The target is the ribonuclease P protein component from Actinomycetes.

Target sequence: MLPAAHRLTDSDAFRLTVRSGRRAGTRLLVVHLLVEESADQQPAQVGFTVSKAVGNAVVRNRVKRRLRHLTREHLSTLEELPGRVTMVVRALPASATATSAELGNDLQHSLGRLLGARVPA

Starting nanobody, numbered sequentially along its chain: EVQLLESGGGEVQPGGSLRLSCAASGFTISDYIMSWYRQAPGKQREWVSVILLGGDTIYAESVKGRFTISRDNAKNTLYLQMSSLRAEDTAVYYCVRPSRSKLSSGGEKAFYWGQGTLVTVKP

The two are predicted to dock like this:
């Protein structure tokens, strides 16, 4: 479950993160990550978008729910970044048939590229 | 124990340069995302720069193009090279490392902070 403090609900912030954030993608998803000036340390906020090409509403909601669950495991890493941190995870069409393990591996890989961490063997 | 010791602050003329140093002990600096923050008199502390695990750097917009964060892994030391300094850069500057012990309660980030070094930009 993604706590309310970590939910990106501001549409302007969502669009700015996609437009101006650092990005890393895989076949299944794209991660956008933005670090902004802030007068205060605030919780990292994460938003999700699932392309209509992924499938119908049932499929898209399932993919989004899986990504929310998987992203929860990375909140502590995001909180190591300074400033105002926003992240958007965008599901691509291939995610419709991906397992949770495949989605999790690709999310971890994309975050590793954005933060400079080694990808686990 | 984790220790962060900043140095290199002082008085400087507008347009001048300073290099801040942060000697780290109790951990290997390249294992952590490292940051500089600053706090001007009467203001909240604010983020200045971060160096990521792989060495990529990100800057607050107010300092981009004027400040450079770097590290020397052999000396276990973090640096902030400041140039084209302005009056609004006057602040105490802090070296910062994530705690990694646990997430802060109430949504705040959990960091280790140095004691700070004062930078004063005079007319």
């Amino acid at each position: 479950m993604l706590p309310a403090a970590h939910r990106l609900t501001d549409s302007d912030a969502f669009r700015l993160t996609v437009r101006s954030g650092r990005r890393a993608g895989t076949r299944l998803l794209v991660v956008h990550l933005l670090v902004e000036e802030s007068a205060d340390q605030q919780p990292a906020q994460v938003g999700f978008t699932v392309s209509k090409a992924v499938g119908n509403a049932v499929v898209r909601n399932r993919v989004k729910r899986r990504l929310r669950h998987l992203t929860r495991e990375h909140l502590s890493t995001l909180e190591e970044l300074p400033g105002r941190v926003t992240m958007v995870v965008r599901a691509l069409p291939a995610s419709a048939t991906a397992t949770s393990a495949e989605l999790g591996n690709d999310l971890q890989h994309s975050l590793g590229r954005l933060l400079g961490a080694r990808v686990p063997a | 124990e984790v220790q962060l010791l900043e140095s290199g602050g002082g008085e400087v003329q507008p347009g001048g340069s300073l290099r801040l140093s942060c000697a780290a002990s109790g951990f290997t600096i390249s294992d952590y995302i490292m940051s500089w923050y600053r706090q001007a008199p009467g203001k909240q502390r604010e983020w200045v720069s971060v160096i990521l695990l792989g060495g990529d750097t990100i800057y607050a917009e107010s300092v981009k193009g004027r400040f450079t964060i770097s590290r020397d892994n052999a000396k276990n030391t973090l640096y902030l090279q400041m140039s084209s300094l302005r009056a609004e850069d006057t602040a105490v500057y802090y070296c910062v490392r994530p705690s990694r012990s646990k997430l802060s309660s109430g949504g705040e980030k959990a960091f280790y902070w140095g004691q700070g070094t004062l930078v004063t930009v005079k007319p």

All structures and binding outcomes here are computed predictions, not measurements.

Trial 1 puts methionine in place of the binder's Val50 and alanine in place of its Pro98, a large predicted loss. Val50 in CDR2 rests against target Pro82, and Pro98 in CDR3 against target Glu80. The variant cannot be placed reliably, and either substitution could be responsible.

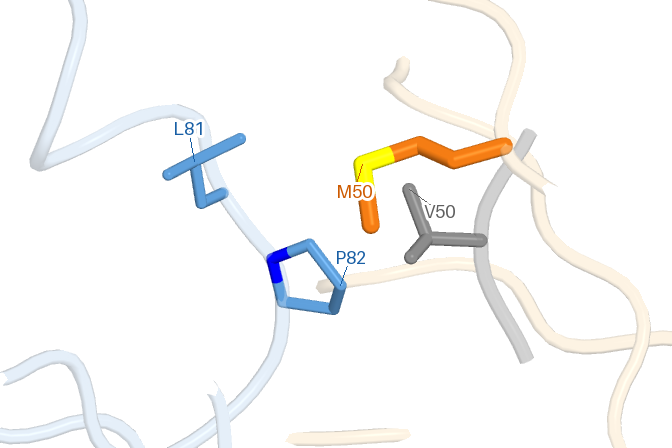
Methionine (orange) in place of Val50 (gray), with target Leu81 and Pro82 (blue). Throughout, dashed lines are the polar contacts of just the one model drawn; the discussion ignores those that don't recur across predictions.

Trial 2, isoleucine in place of Leu53 and arginine in place of Lys109, is expected to hurt. CDR2 position 53 keeps its backbone hydrogen bond to target Leu115. In CDR3, arginine retains the salt bridge to target Glu79 and adds backbone bonds, but both it and binder Ser35 lose contact with target Pro82, which may outweigh those additions.

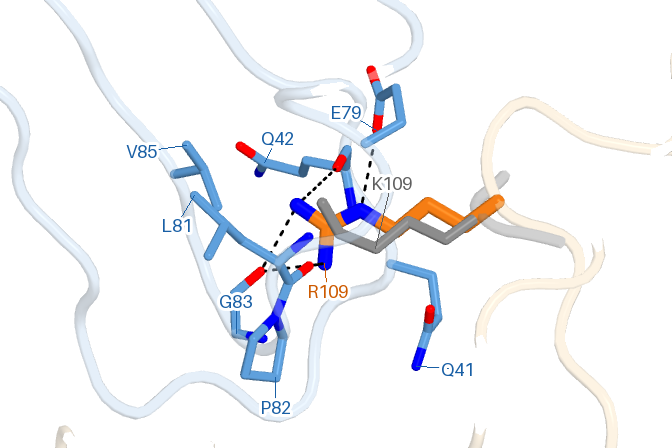
Arginine in place of Lys109, with target Gln42, Glu79, Leu81, Pro82 and Gly83.

Trial 3, valine in place of Ile29 in CDR1 and proline in place of Leu103 in CDR3, is favored by the calculation and becomes the running best. Neither position consistently touches the target before or after, so contacts do not explain the gain.

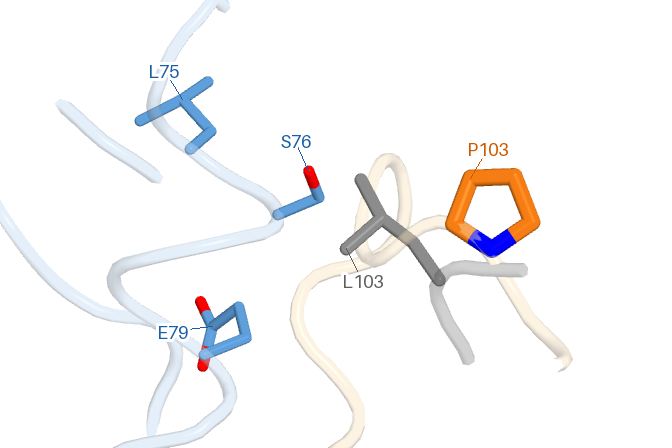
Proline in place of Leu103, with target Leu75, Ser76 and Glu79.

With leucine in place of Pro98, trial 4 is expected to be a much weaker binder. No dependable complex emerges. Proline lies against target Glu80, and its compact ring may also hold the base of CDR3 in shape.

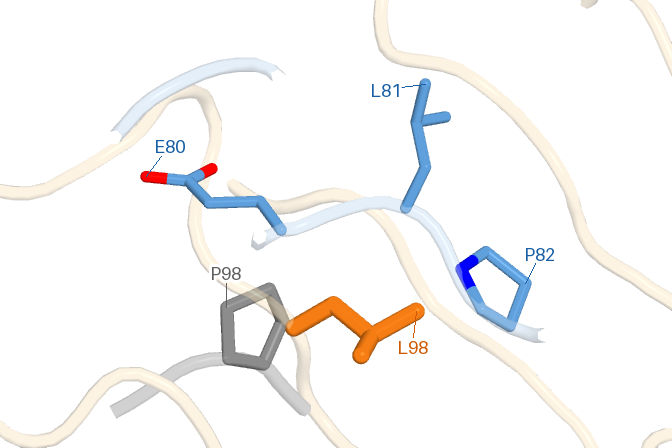
Leucine in place of Pro98, overlaid on the earlier pose beside target Glu80 to Pro82.

Trial 5 tries histidine in place of Leu52 and phenylalanine in place of Leu53, and is strongly disfavored by the calculation. The leucines cover target Leu115 through Ala117, whereas the variant's placement is uncertain. Polar histidine may suit Leu115 poorly, though its effect is not isolated.

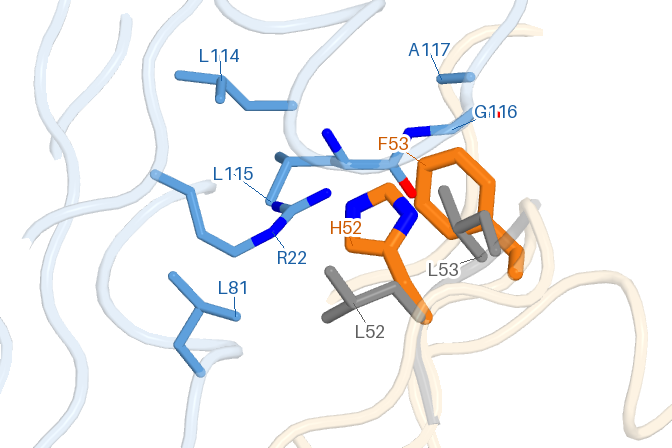
Histidine and phenylalanine in place of Leu52 and Leu53, overlaid on the earlier pose near target Leu115 to Ala117.

In trial 6, aspartate in place of Pro98 and threonine in place of Ser104 bring a large predicted loss, with no trustworthy pose. Ser104 only grazes target Glu79, so suspicion falls on removing the proline and setting a negative charge beside target Glu80.

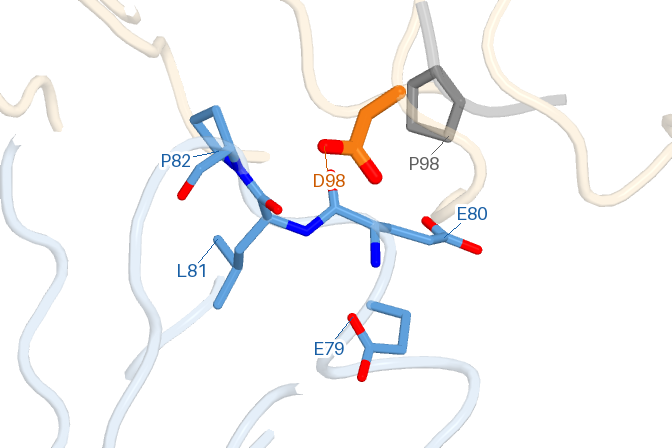
Aspartate in place of Pro98, overlaid on the earlier pose near target Glu79 and Glu80.

Trial 7, methionine in place of Ser35 and tyrosine in place of Phe111, is expected to hurt badly. Ser35 in CDR1 meets target Pro82, and Phe111 in CDR3 meets target Glu80. Larger side chains may crowd this stretch, but the modelled complex is too uncertain to tell.

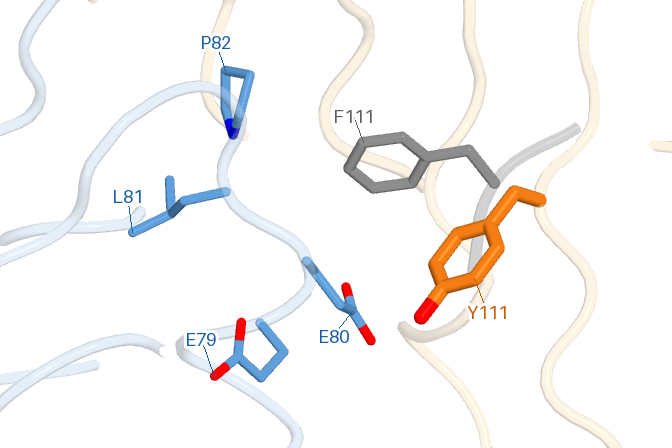
Tyrosine in place of Phe111, overlaid on the earlier pose near target Glu79 to Pro82.

Trial 8 combines tyrosine in place of Leu53, aspartate in place of Ser99 and arginine in place of Ser105, for a predicted gain and a new running best. Tyrosine keeps the backbone bond to target Leu115, leans on that residue and adds a hydrogen bond to target Glu80. Neither CDR3 position makes a lasting contact in this model, but the credit cannot be divided.

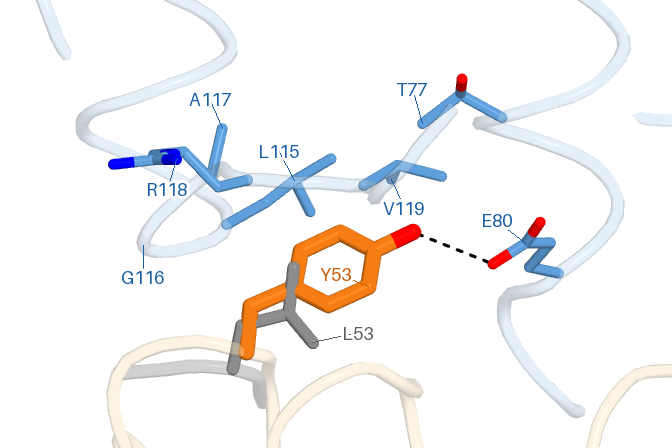
Tyrosine in place of Leu53, with target Glu80, Leu115 and Arg118.

Arginine in place of Asp31, in trial 9, leaves the prediction about level and is not kept. Either CDR1 side chain only brushes target Arg118, which may be why reversing the charge matters little.

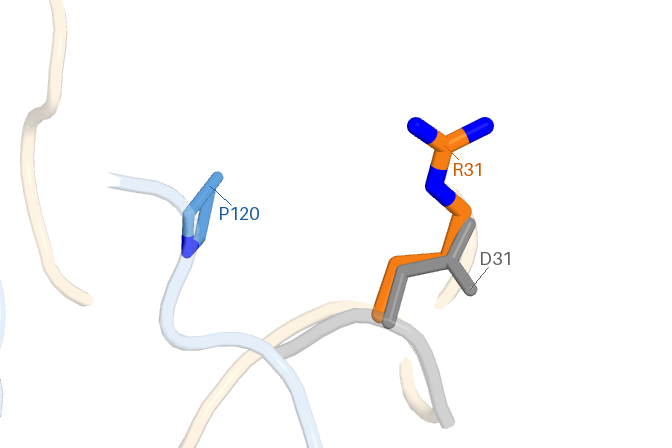
Arginine in place of Asp31, with target Pro120.

Trial 10, phenylalanine in place of Asp31 and leucine in place of Tyr53, makes no clear predicted difference, so the running best stands. Phenylalanine finds no regular partner. Leucine gives up the bond to target Glu80 but preserves the backbone bond to target Leu115, suggesting that tyrosine's extra bond is dispensable.

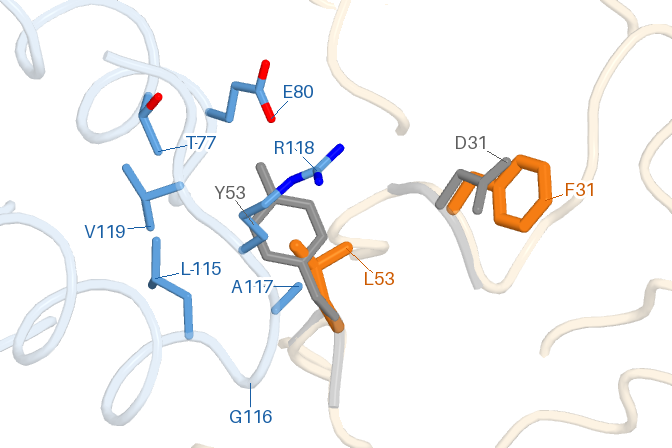
Leucine in place of Tyr53 and phenylalanine in place of Asp31, with target Glu80, Leu115 and Arg118.

Trial 11 puts leucine back in place of Pro103, is expected to help, and becomes the running best. Leucine now lies against target Glu80, where proline had no stable contact, and binder Lys109 gains packing against target Gln41 and Glu79. This closer fit may explain the gain, and it cautions against crediting proline in trial 3.

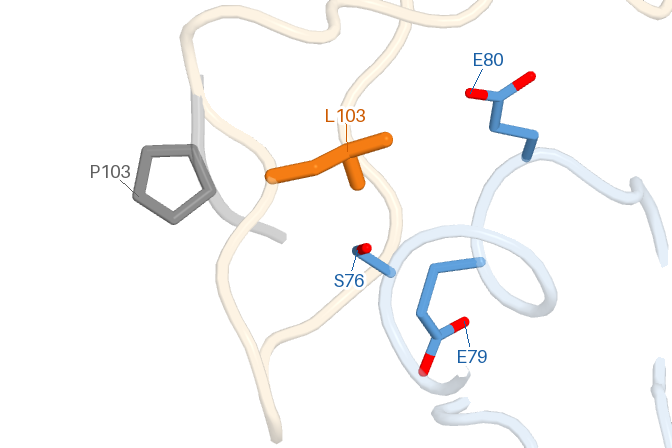
Leucine in place of Pro103, with target Ser76, Glu79 and Glu80.

Trial 12, with methionine in place of Ser35 and leucine in place of Lys109, is expected to be a far weaker binder. Its position on the target is unresolved. Leucine cannot reproduce lysine's salt bridge to target Glu79, but the methionine also featured in trial 7 and may share the blame.

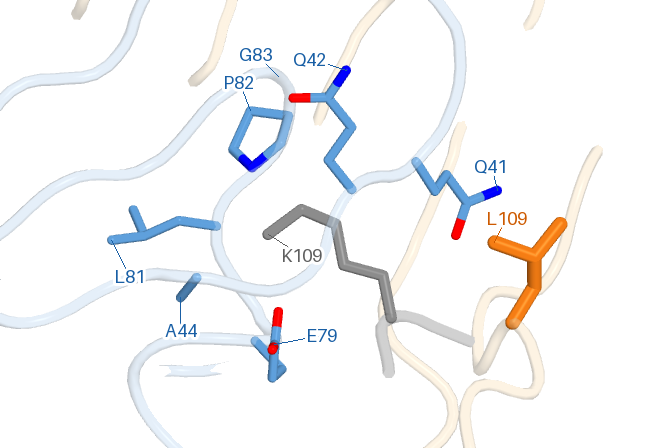
Leucine in place of Lys109, overlaid on the earlier pose near target Gln41, Glu79 and Leu81.

Glutamate in place of Asp31 is expected neither to help nor to hurt in trial 13, and is set aside. The longer acid still only skims target Arg118.

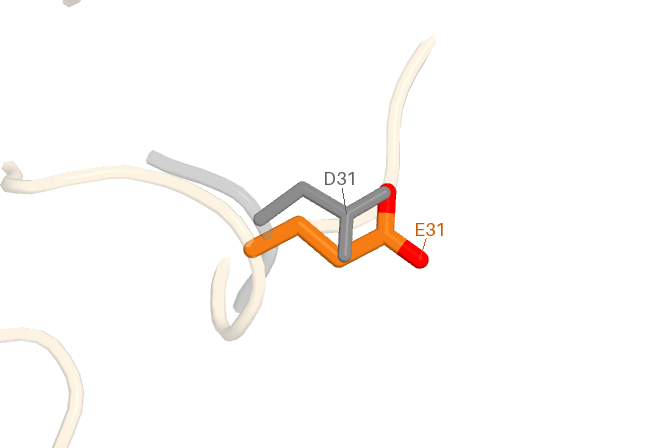
Glutamate in place of Asp31, with no target residue close enough to draw.

Trial 14, asparagine in place of Arg105 and tyrosine in place of Glu108, is neutral in the calculation and is not adopted. Binder Arg105, which pairs with target Glu73 in the running best, loses that salt bridge on replacement, and binder Lys109 loses its bridge to target Glu79. New contacts may compensate: tyrosine settles against target Gln42, Pro43 and Glu79, and Lys109 bonds to the backbone of target Gly83.

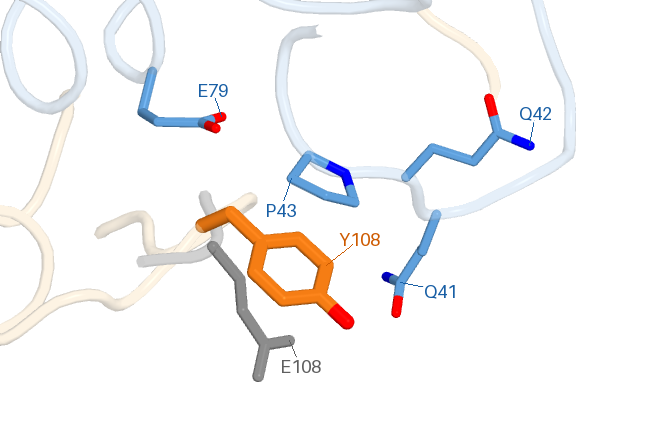
Tyrosine in place of Glu108, with target Gln42, Pro43 and Glu79.

In trial 15, asparagine in place of Gly106 gives no appreciable predicted change, and glycine stays. This CDR3 position bonds to target His6 through its backbone, which asparagine also supplies.

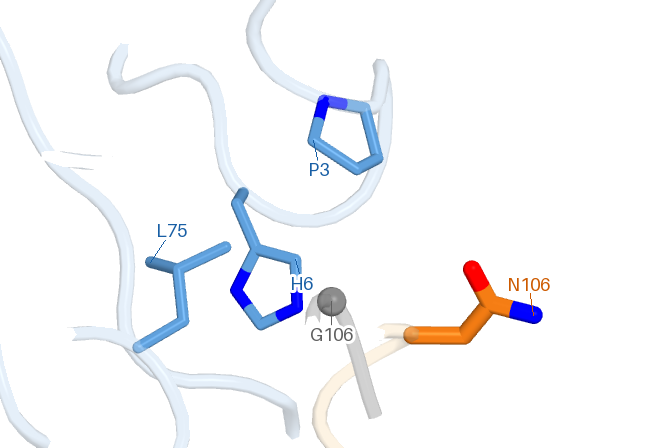
Asparagine in place of Gly106, with target Pro3, His6 and Leu75.

Trial 16 puts glutamine in place of both Tyr53 and Ser104, and leucine in place of Gly106, for a predicted loss. Position 53 gives up its hydrogen bonds to target Glu80 and Leu115, position 106 its bond to target His6, and position 104 a faint contact with target Ser76. The lost backbone bonds are a plausible cause.

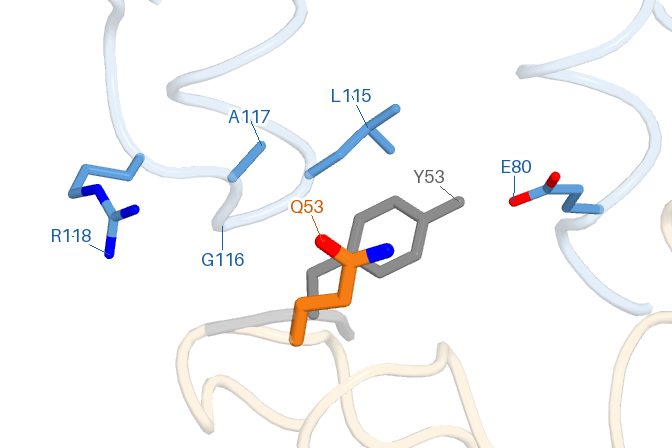
Glutamine in place of Tyr53, with target Glu80 and Leu115 to Arg118.

With lysine in place of Arg105, trial 17 is expected to bind about as well as the running best, which is retained. The bridge to target Glu73 disappears again, suggesting that it contributes little.

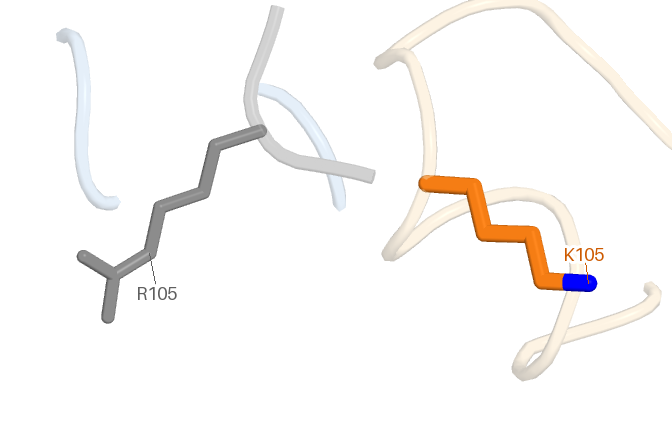
Lysine in place of Arg105, with the old binder overlaid on the new pose and no target residue close enough to draw.

Trial 18, aspartate in place of Tyr53 and leucine in place of Lys109, is heavily disfavored by the calculation, and no convincing complex results. It introduces an acid near target Glu80 while removing the positive partner of target Glu79. Either substitution could suit this acidic patch poorly.

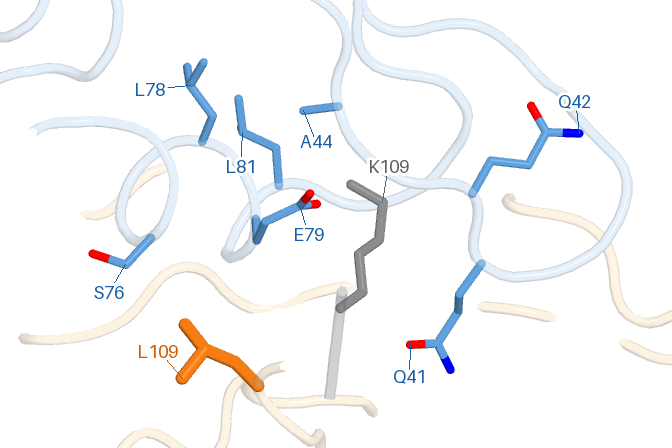
Leucine in place of Lys109, overlaid on the earlier pose near target Gln41, Glu79 and Leu81.

The best design overall comes from trial 11 and is expected to be a much stronger binder than the start. It carries valine in place of Ile29, tyrosine in place of Leu53, aspartate in place of Ser99 and arginine in place of Ser105.

Final sequence: EVQLLESGGGEVQPGGSLRLSCAASGFTVSDYIMSWYRQAPGKQREWVSVILYGGDTIYAESVKGRFTISRDNAKNTLYLQMSSLRAEDTAVYYCVRPDRSKLSRGGEKAFYWGQGTLVTVKP

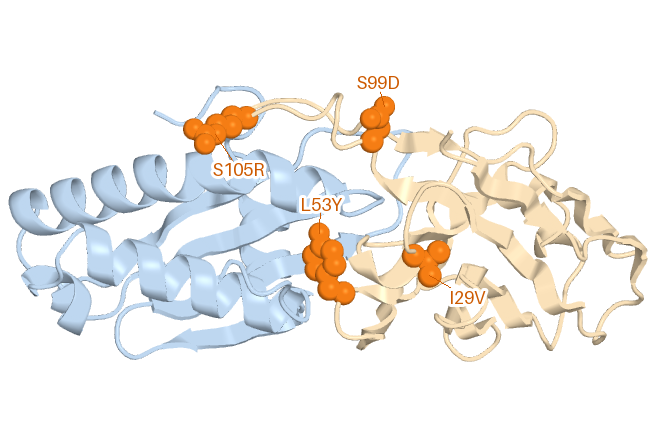
The final complex, target pale blue and binder pale orange, with side chains that differ from the start as orange spheres.

The predictions favor a binder that fits closely around target Leu81 and Pro82, using small Ser35, aliphatic Ile33 and Val50, and framework aromatics Tyr37 and Trp47. In CDR2 they favor hydrophobic Leu52 and a tyrosine or leucine at 53 that preserves the backbone bond to target Leu115. Along target Glu79 and Glu80, the preferred CDR3 offers rigid Pro98, nonpolar Leu103, and positive Arg100 and Lys109, while binder Asp56 pairs with target Arg22. The roles of binder positions 33, 37, 47, 56 and 100 rest on modelled contacts alone.

Binder positions 31, 105, 106 and 108 appear to tolerate some variation. The calculations argue most directly against replacing Pro98. On the less certain evidence of combined substitutions, they also discourage extra bulk at 35 or 50, polar replacements such as histidine at 52 and glutamine or aspartate at 53, and giving up lysine at 109.